The target is an NTF2-related export protein from Blastocladiales: MPKEAIRTVIDLAAGAADSFVTSYFKFMDEQRASLRSLYKETSNISWNGTAYAGPAYREFYLSLPATKHVIDAYDAHPVLASATPDGNCCFQIIVHGTVKFANEKHARRFTSTFLLAPTPEQANLHYIANECLRFV

The starting binder is a nanobody (VHH): QVQLQESGGGLVQAGGSLRLSCKASGIISRFSRTTWYRQAPGKERELVALIRSSGRTRTVDSVKGRFTISRDNVQNTVYLEMNNLKPEDTAVYYCNAIGNYFPIYYWGQGTQVTVSS

Structure prediction before any mutation:
Amino acid sequence: MPKEAIRTVIDLAAGAADSFVTSYFKFMDEQRASLRSLYKETSNISWNGTAYAGPAYREFYLSLPATKHVIDAYDAHPVLASATPDGNCCFQIIVHGTVKFANEKHARRFTSTFLLAPTPEQANLHYIANECLRFV
Amino acid sequence: QVQLQESGGGLVQAGGSLRLSCKASGIISRFSRTTWYRQAPGKERELVALIRSSGRTRTVDSVKGRFTISRDNVQNTVYLEMNNLKPEDTAVYYCNAIGNYFPIYYWGQGTQVTVSS
């Protein structure tokens, strides 16, 4: 397999991660309701061990105290079985950082993973197919 | 729906210059980044240069010093100024934009650049 072929789709995944991570945590802290469209009926989330489908997770995070995220690092990679040079494929994103809940004195360290997938109706638009958050 | 249209390609002799344009139907400063890629026959598409919403730019080593990316927010256009062109720069050049808030990709149809020796 030519290394130049996979290099392009890895670059697109990095671009997706830059966009997604920057805006996702800013919205979670400042305009949480704006994240609604990223979660579909088919989205599956594990929040520190508790499972949610997309609609339930939207209700859940709206109920959380105000948050302040500090992102230490993130990275992304295309899912090789789905990789295409157009970026109309799945991307795996891993994020490390801390989150401070307004009702708590100390920030919690967390790791989150996201699987971004093309929407069925619009392949160039991604949504959160899977998410896993773990406090560490 | 955002559309991207590339223009400015053509035939040029080695050592010559071209300026590519990528005009967007939407507000181009609202993209997290806009990127020029190129694809030579039989090769995979490769990144050439990018400009972020902040205005920060990056160019790959093979074209550093010869190509410059810039943005005009009034005209909703991103440019690629290509100087000292070489035959190995021959490719179809594609404009790509990535949305600021939701991961969404837009691609142009491409513009051919041919550099003769």

The site combines a target helix bearing T8, D11, L12, G15, D18 and S19 with a neighbouring hydrophobic patch that includes F20, F27, L38, F91 and L116. The binder's CDR3 lies across this patch and pairs its backbone with target N124 and H126. Binder R33 in CDR1 and R52 in CDR2 form salt bridges with target D11 and D18, respectively.

Numbering is sequential along each chain and follows no antibody scheme. All structures and binding changes come from computational prediction, with nothing measured in the lab. Each round makes substitutions in the reference, the best binder so far, which is initially the starting design.

## Round 1: Both sides of CDR3

With G99->A and Y106->I, the modelled interface deteriorates sharply. In the reference, the G99 backbone hydrogen-bonds to target S19, while Y106 only grazes target N124. Alanine may crowd the helix or restrict a backbone shape that glycine allows. However, the variant cannot be placed reliably, and the two effects cannot be separated. Neither substitution is kept.

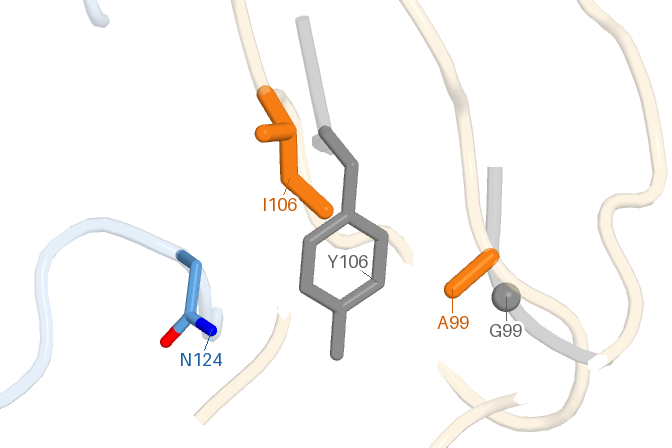
G99->A and Y106->I are shown with target N124, with old side chains in gray, new ones in orange and target residues in blue. These views use one predicted model apiece and draw its polar contacts as dashes; the text counts only contacts that most of the models share.

## Round 2: Charges in CDR2 and CDR3

R52->L, N100->R, I104->L and Y105->E give a far poorer predicted binder, so the reference stands. Leucine cannot keep the salt bridge from R52 to target D18, and glutamate brings a charge to where Y105 meets target L12 and F91. The other substitutions may disturb N100's backbone bond to target S19 and I104's packing against target N124 and L125. These are inferences from the old contacts, since the variant's position is uncertain.

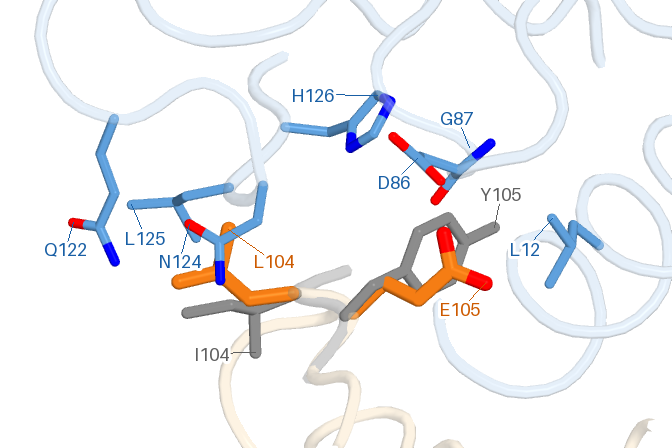
Y105->E and I104->L are laid onto the reference pose near target L12, N124, L125 and H126.

## Round 3: Along CDR3

The combination of N96->D, I98->L, G99->S and P103->L makes the modelled interface much worse and is dropped. N96 has little contact with the target, but I98 and G99 lie against its helix at G15 and S19. P103 rests on target F20, L116 and H126. Reshaping both contact areas together may spoil the loop's fit, though no dependable structure shows how.

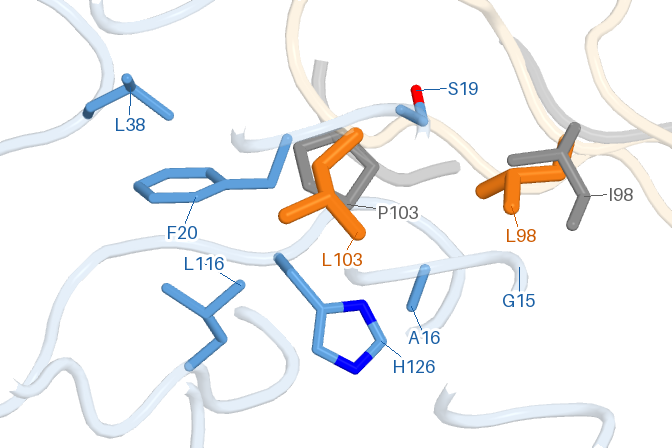
P103->L and I98->L appear with target G15, A16, F20, L116 and H126.

## Round 4: CDR1 and two tyrosines

S32->N, R33->F, Y101->T and Y105->M yield a much poorer predicted binder with no clear placement, and none is carried forward. Phenylalanine cannot reproduce the R33 salt bridge to target D11. The aromatic rings that meet target F27, L12 and F91 also go, and the side chain beside target S19 grows. Any of these changes could contribute.

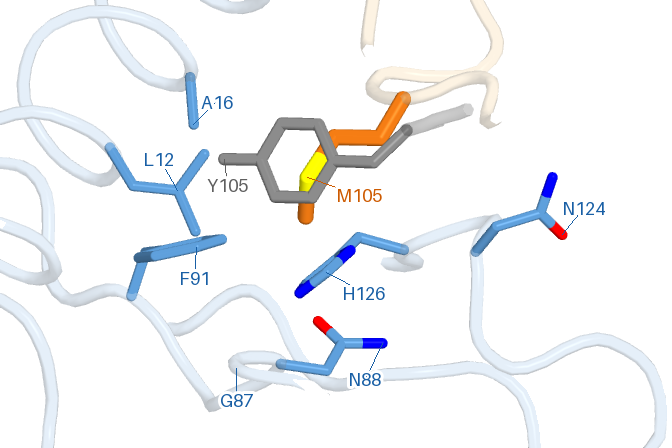
Y105->M is shown among target L12, A16, F91, N124 and H126.

## Round 5: The base and tip of CDR3

The modelled interface deteriorates heavily under N96->D, Y101->A, F102->N and I104->V, leaving the reference in place. Y101, F102 and I104 cover target F27, L38 and L125, respectively. Their replacements are smaller, and asparagine is also polar, so reduced hydrophobic burial is a plausible cause. The new contacts are too uncertain to confirm it.

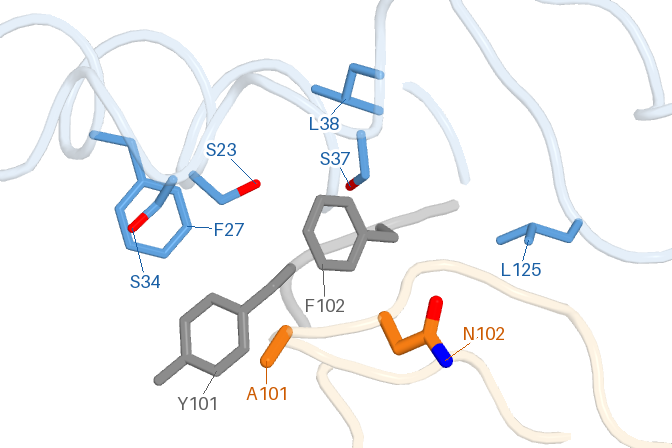
F102->N and Y101->A are overlaid on the reference pose beside target F27, S37, L38 and L125.

## Round 6: All three loops

S32->R, R52->L, G99->W and Y106->S produce a far poorer predicted binder, which is set aside. S32 and G99 are small residues that both contact target S19, and there may be no room there for arginine and tryptophan. The salt bridge to target D18 is also removed, whereas Y106 has little contact to lose. No reliable binding arrangement emerges.

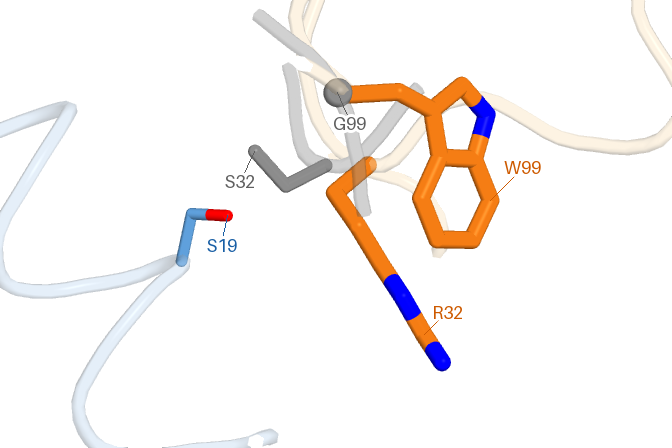
S32->R and G99->W are laid onto the reference pose around target S19.

## Round 7: CDR1 and the CDR3 tip

After S32->T, R33->Y, Y101->W and F102->D, the modelled interface is much worse, and the reference is unchanged. Aspartate is a poor chemical match for target L38, which F102 covers, and tyrosine lacks the charge that pairs R33 with target D11. The side chains facing target S19 and F27 also become bulkier. Without a trustworthy pose, their shares of the loss remain unknown.

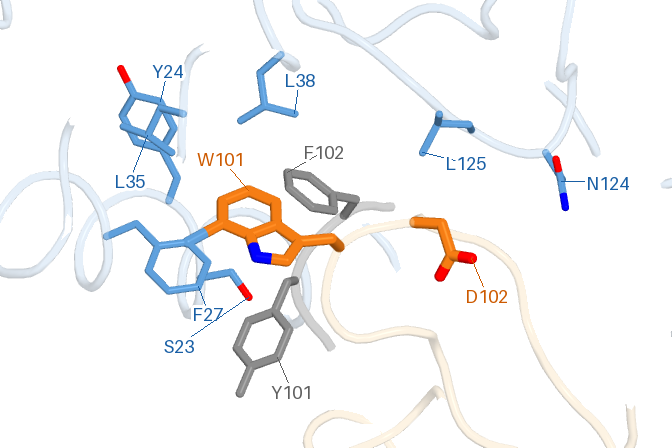
Y101->W and F102->D appear with target S23, Y24, F27, L35 and L38.

## Round 8: Prolines and charges in CDR3

G99->P, Y101->R, P103->A and Y105->K make a much poorer predicted binder and are discarded. Proline constrains the backbone where G99 bonds to target S19, while alanine offers target F20 and L116 less surface than P103 does. Two positive side chains also replace rings that lie on largely hydrophobic target surface. The variant has no settled placement, and no single cause can be assigned.

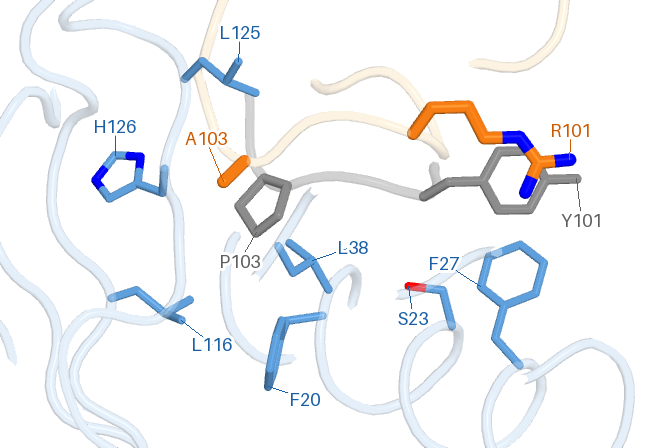
Y101->R and P103->A are superimposed on the reference pose near target F20, F27, L116 and H126.

## Round 9: Positions 103 and 105

With P103->I and Y105->T, the modelled interface improves greatly, and this variant becomes the reference. I103 keeps proline's contacts with target F20, L116 and H126, including the backbone pairing, and also reaches target A16 and S19. T105 gives up the tyrosine's packing on target L12, F91 and H126 but preserves the hydrogen bonds to target N124.

Elsewhere, F102 gains contact with target S37 and L125, and E44 with target R7, while N100 loses its bond to target S19. Fuller packing by isoleucine is a reasonable explanation for the gain, although neither substitution is tested alone. The ring at position 105 is evidently dispensable in this combination.

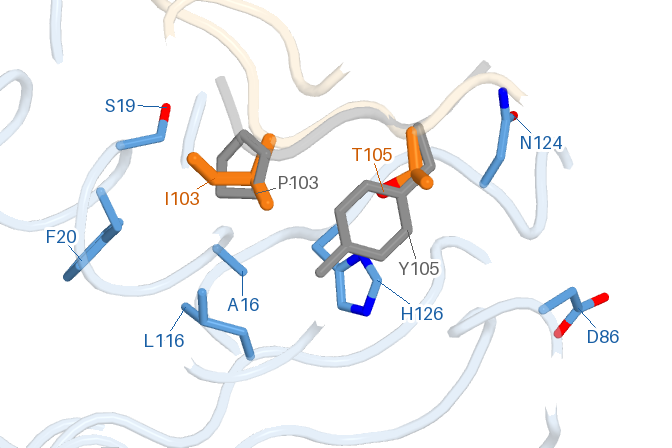
P103->I and Y105->T are shown with target A16, S19, F20, L116, N124 and H126.

## Round 10: Positions 32 and 52

S32->A with R52->Y is a poorer predicted binder, and the round 9 design remains the reference. Alanine loses serine's hydrogen bond to target S19 and hardly reaches that residue. Tyrosine trades the salt bridge with target D18 for a glancing contact, and F102 comes away from target L125. The likely cost is that two polar interactions disappear with nothing to replace them in this pose.

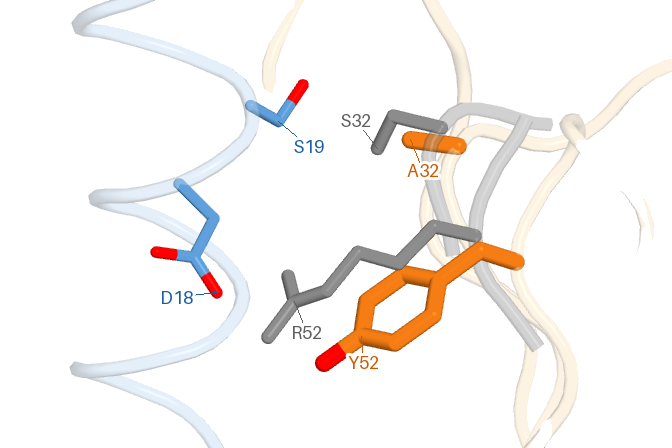
S32->A and R52->Y appear beside target D18 and S19.

## Round 11: Across the CDRs

S32->A, R33->M, S53->K and Y101->R give a better predicted binder, and all four enter the reference. A32 packs against target S19 without serine's hydrogen bond. M33 lies against target D11 and L12, replacing arginine's salt bridge to D11 and its contact with target G15. R101 still covers target F27 and bonds through its backbone to target S19, but loses tyrosine's bonds to target S34 and S37. Position 53 has no consistent contact before or after.

The binder also shifts. Its L47 and L50 meet target T8, and E44 moves from target E4 and R7 to target P85. The benefit may come from this overall reseating and cannot be credited to one substitution.

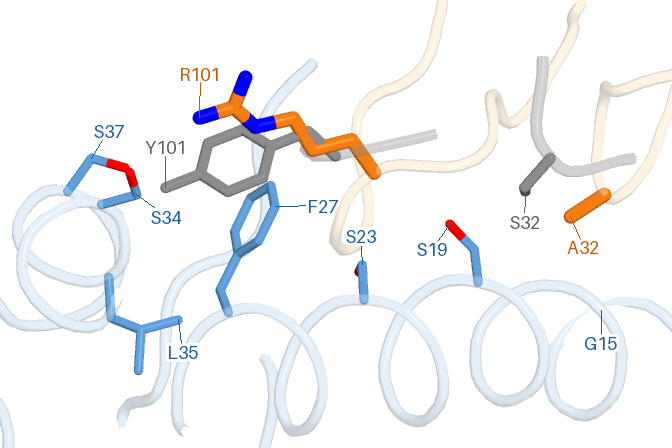
Y101->R and S32->A are shown with target S19, S23, F27, S34 and S37.

## Round 12: Position 52

R52->Y alone improves the modelled interface and is carried forward. The arginine's salt bridge to target D18 and contact with target A14 give way to a tyrosine that packs against and hydrogen-bonds to target D11. Binder R58 gains a salt bridge to target E4, V60 packs against that same residue, and I98 meets target G15, while L50 leaves target T8.

In round 10, the same tyrosine finds no real partner. The shifted pose probably brings target D11 within reach, which shows why a substitution can deserve a second test once its surroundings change.

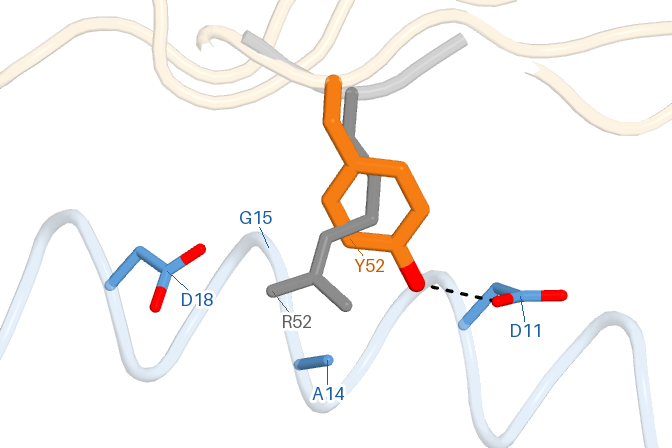
R52->Y appears with target D11, A14, G15 and D18.

## Round 13: Position 98

I98->A makes a far poorer predicted binder and is not kept. I98 lies over target G15 and A16, whose minimal side chains let a bulky partner sit close to the helix. Alanine is probably too short to fill that space. Although the variant cannot be placed with confidence, this single substitution ties the loss to position 98.

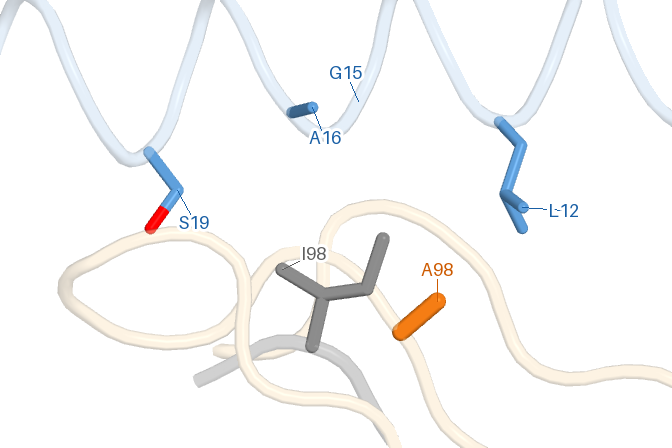
I98->A is shown against target L12, G15, A16 and S19.

## Round 14: Positions 35 and 100

The modelled interface deteriorates severely with T35->R and N100->R, so the reference holds. Binder T35 only brushes target L12, and N100 is similarly marginal at target S19 and S23. Lost contacts therefore do not explain the result. Long, charged side chains may not fit so near the helix, but there is no reliable pose to check this against.

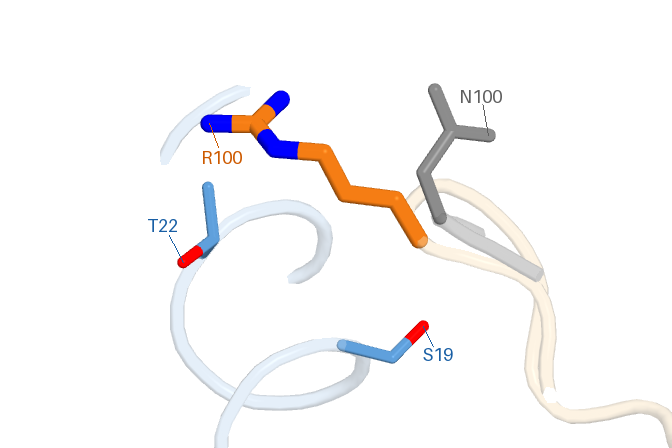
N100->R is laid onto the reference pose near target S19 and T22.

## Round 15: CDR2 and two isoleucines

R56->L, T59->L, I98->F and I104->G result in a much poorer predicted binder and are dropped. T59 scarcely contacts the target, but R56 forms a salt bridge with target D11 that leucine cannot. Phenylalanine may be too bulky over target G15 and A16, and glycine removes the side chain resting on target L125. The variant's placement is unresolved, so each explanation is tentative.

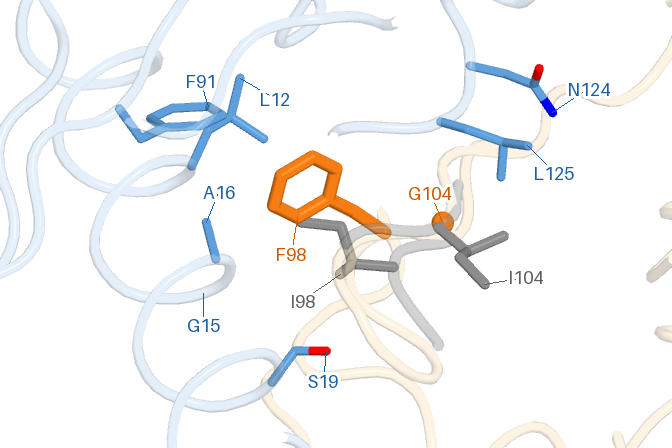
I98->F and I104->G appear with target L12, G15, A16, N124 and L125.

## Round 16: Positions 58, 98, 100 and 101

Under R58->Y, I98->V, N100->L and R101->L, the modelled interface deteriorates steeply, and the reference stays. R58 forms salt bridges with target E4 and D11 and hydrogen-bonds to target T8, a network that neutral tyrosine cannot fully replace. Valine shortens the side chain over target G15 and A16, and the leucines alter the loop beside target S19 and F27. With no credible pose, these effects cannot be told apart.

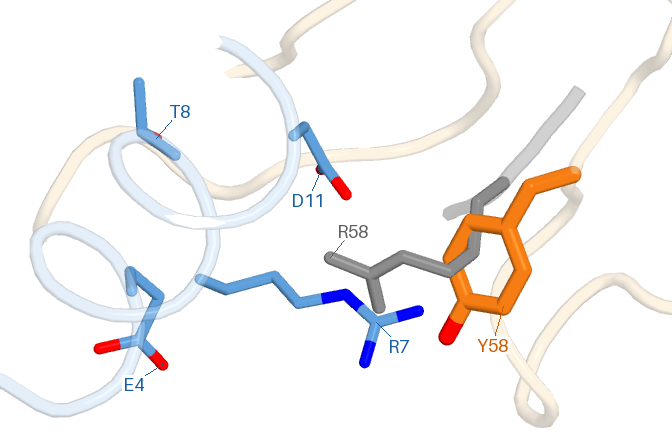
R58->Y is shown with target E4, R7, T8 and D11.

## The resulting design

The best design is the one from round 12, a far better predicted binder than the start, with a confidently modelled interface. It carries S32->A, R33->M, R52->Y, S53->K, Y101->R, P103->I and Y105->T.

Its sequence is: QVQLQESGGGLVQAGGSLRLSCKASGIISRFAMTTWYRQAPGKERELVALIYKSGRTRTVDSVKGRFTISRDNVQNTVYLEMNNLKPEDTAVYYCNAIGNRFIITYWGQGTQVTVSS

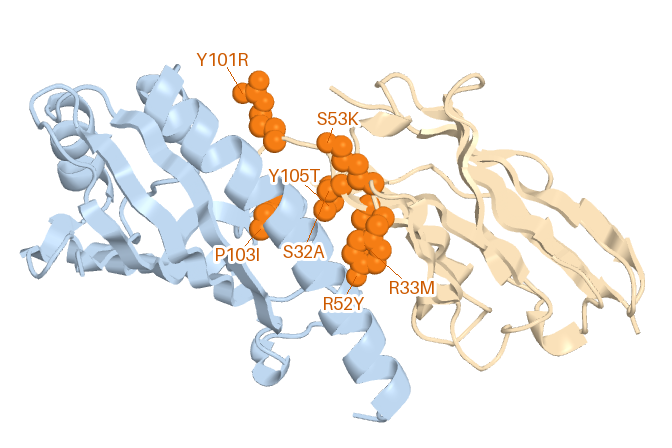
The whole final complex is shown with the target in pale blue, the binder in pale orange and the side chains that differ from the start as orange spheres.

## What this target wants from a binder

The predictions favor a CDR3 that combines closely fitted hydrophobic side chains with backbone hydrogen bonds. Binder I98 covers target G15 and A16, and aromatic F102 sits among target Y24, F27, L35 and L38. Branched I103 packs against target A16, F20, F91 and L116, while I104 rests on target L125. The loop's backbone bonds to target S19 through positions 99, 101 and 102, and to target H126 and N124 through positions 103 and 105. Alongside I103, a small threonine suffices at 105.

At the acidic end of the target helix, the predictions favor positive charges and hydrogen-bond donors from CDR2. Binder Y52, R56 and R58 converge on target D11, and R58 also reaches target E4. In this pose, methionine serves at position 33 and the original salt bridge to target D18 is unnecessary.

The clearest thing to avoid is trimming I98 to alanine. Every variant that replaces G99, N100 or I104, makes F102 polar, or removes the charge of R56 or R58 is also a far poorer predicted binder. Those substitutions always come with others, so they are grounds for caution and do not establish what each residue contributes alone.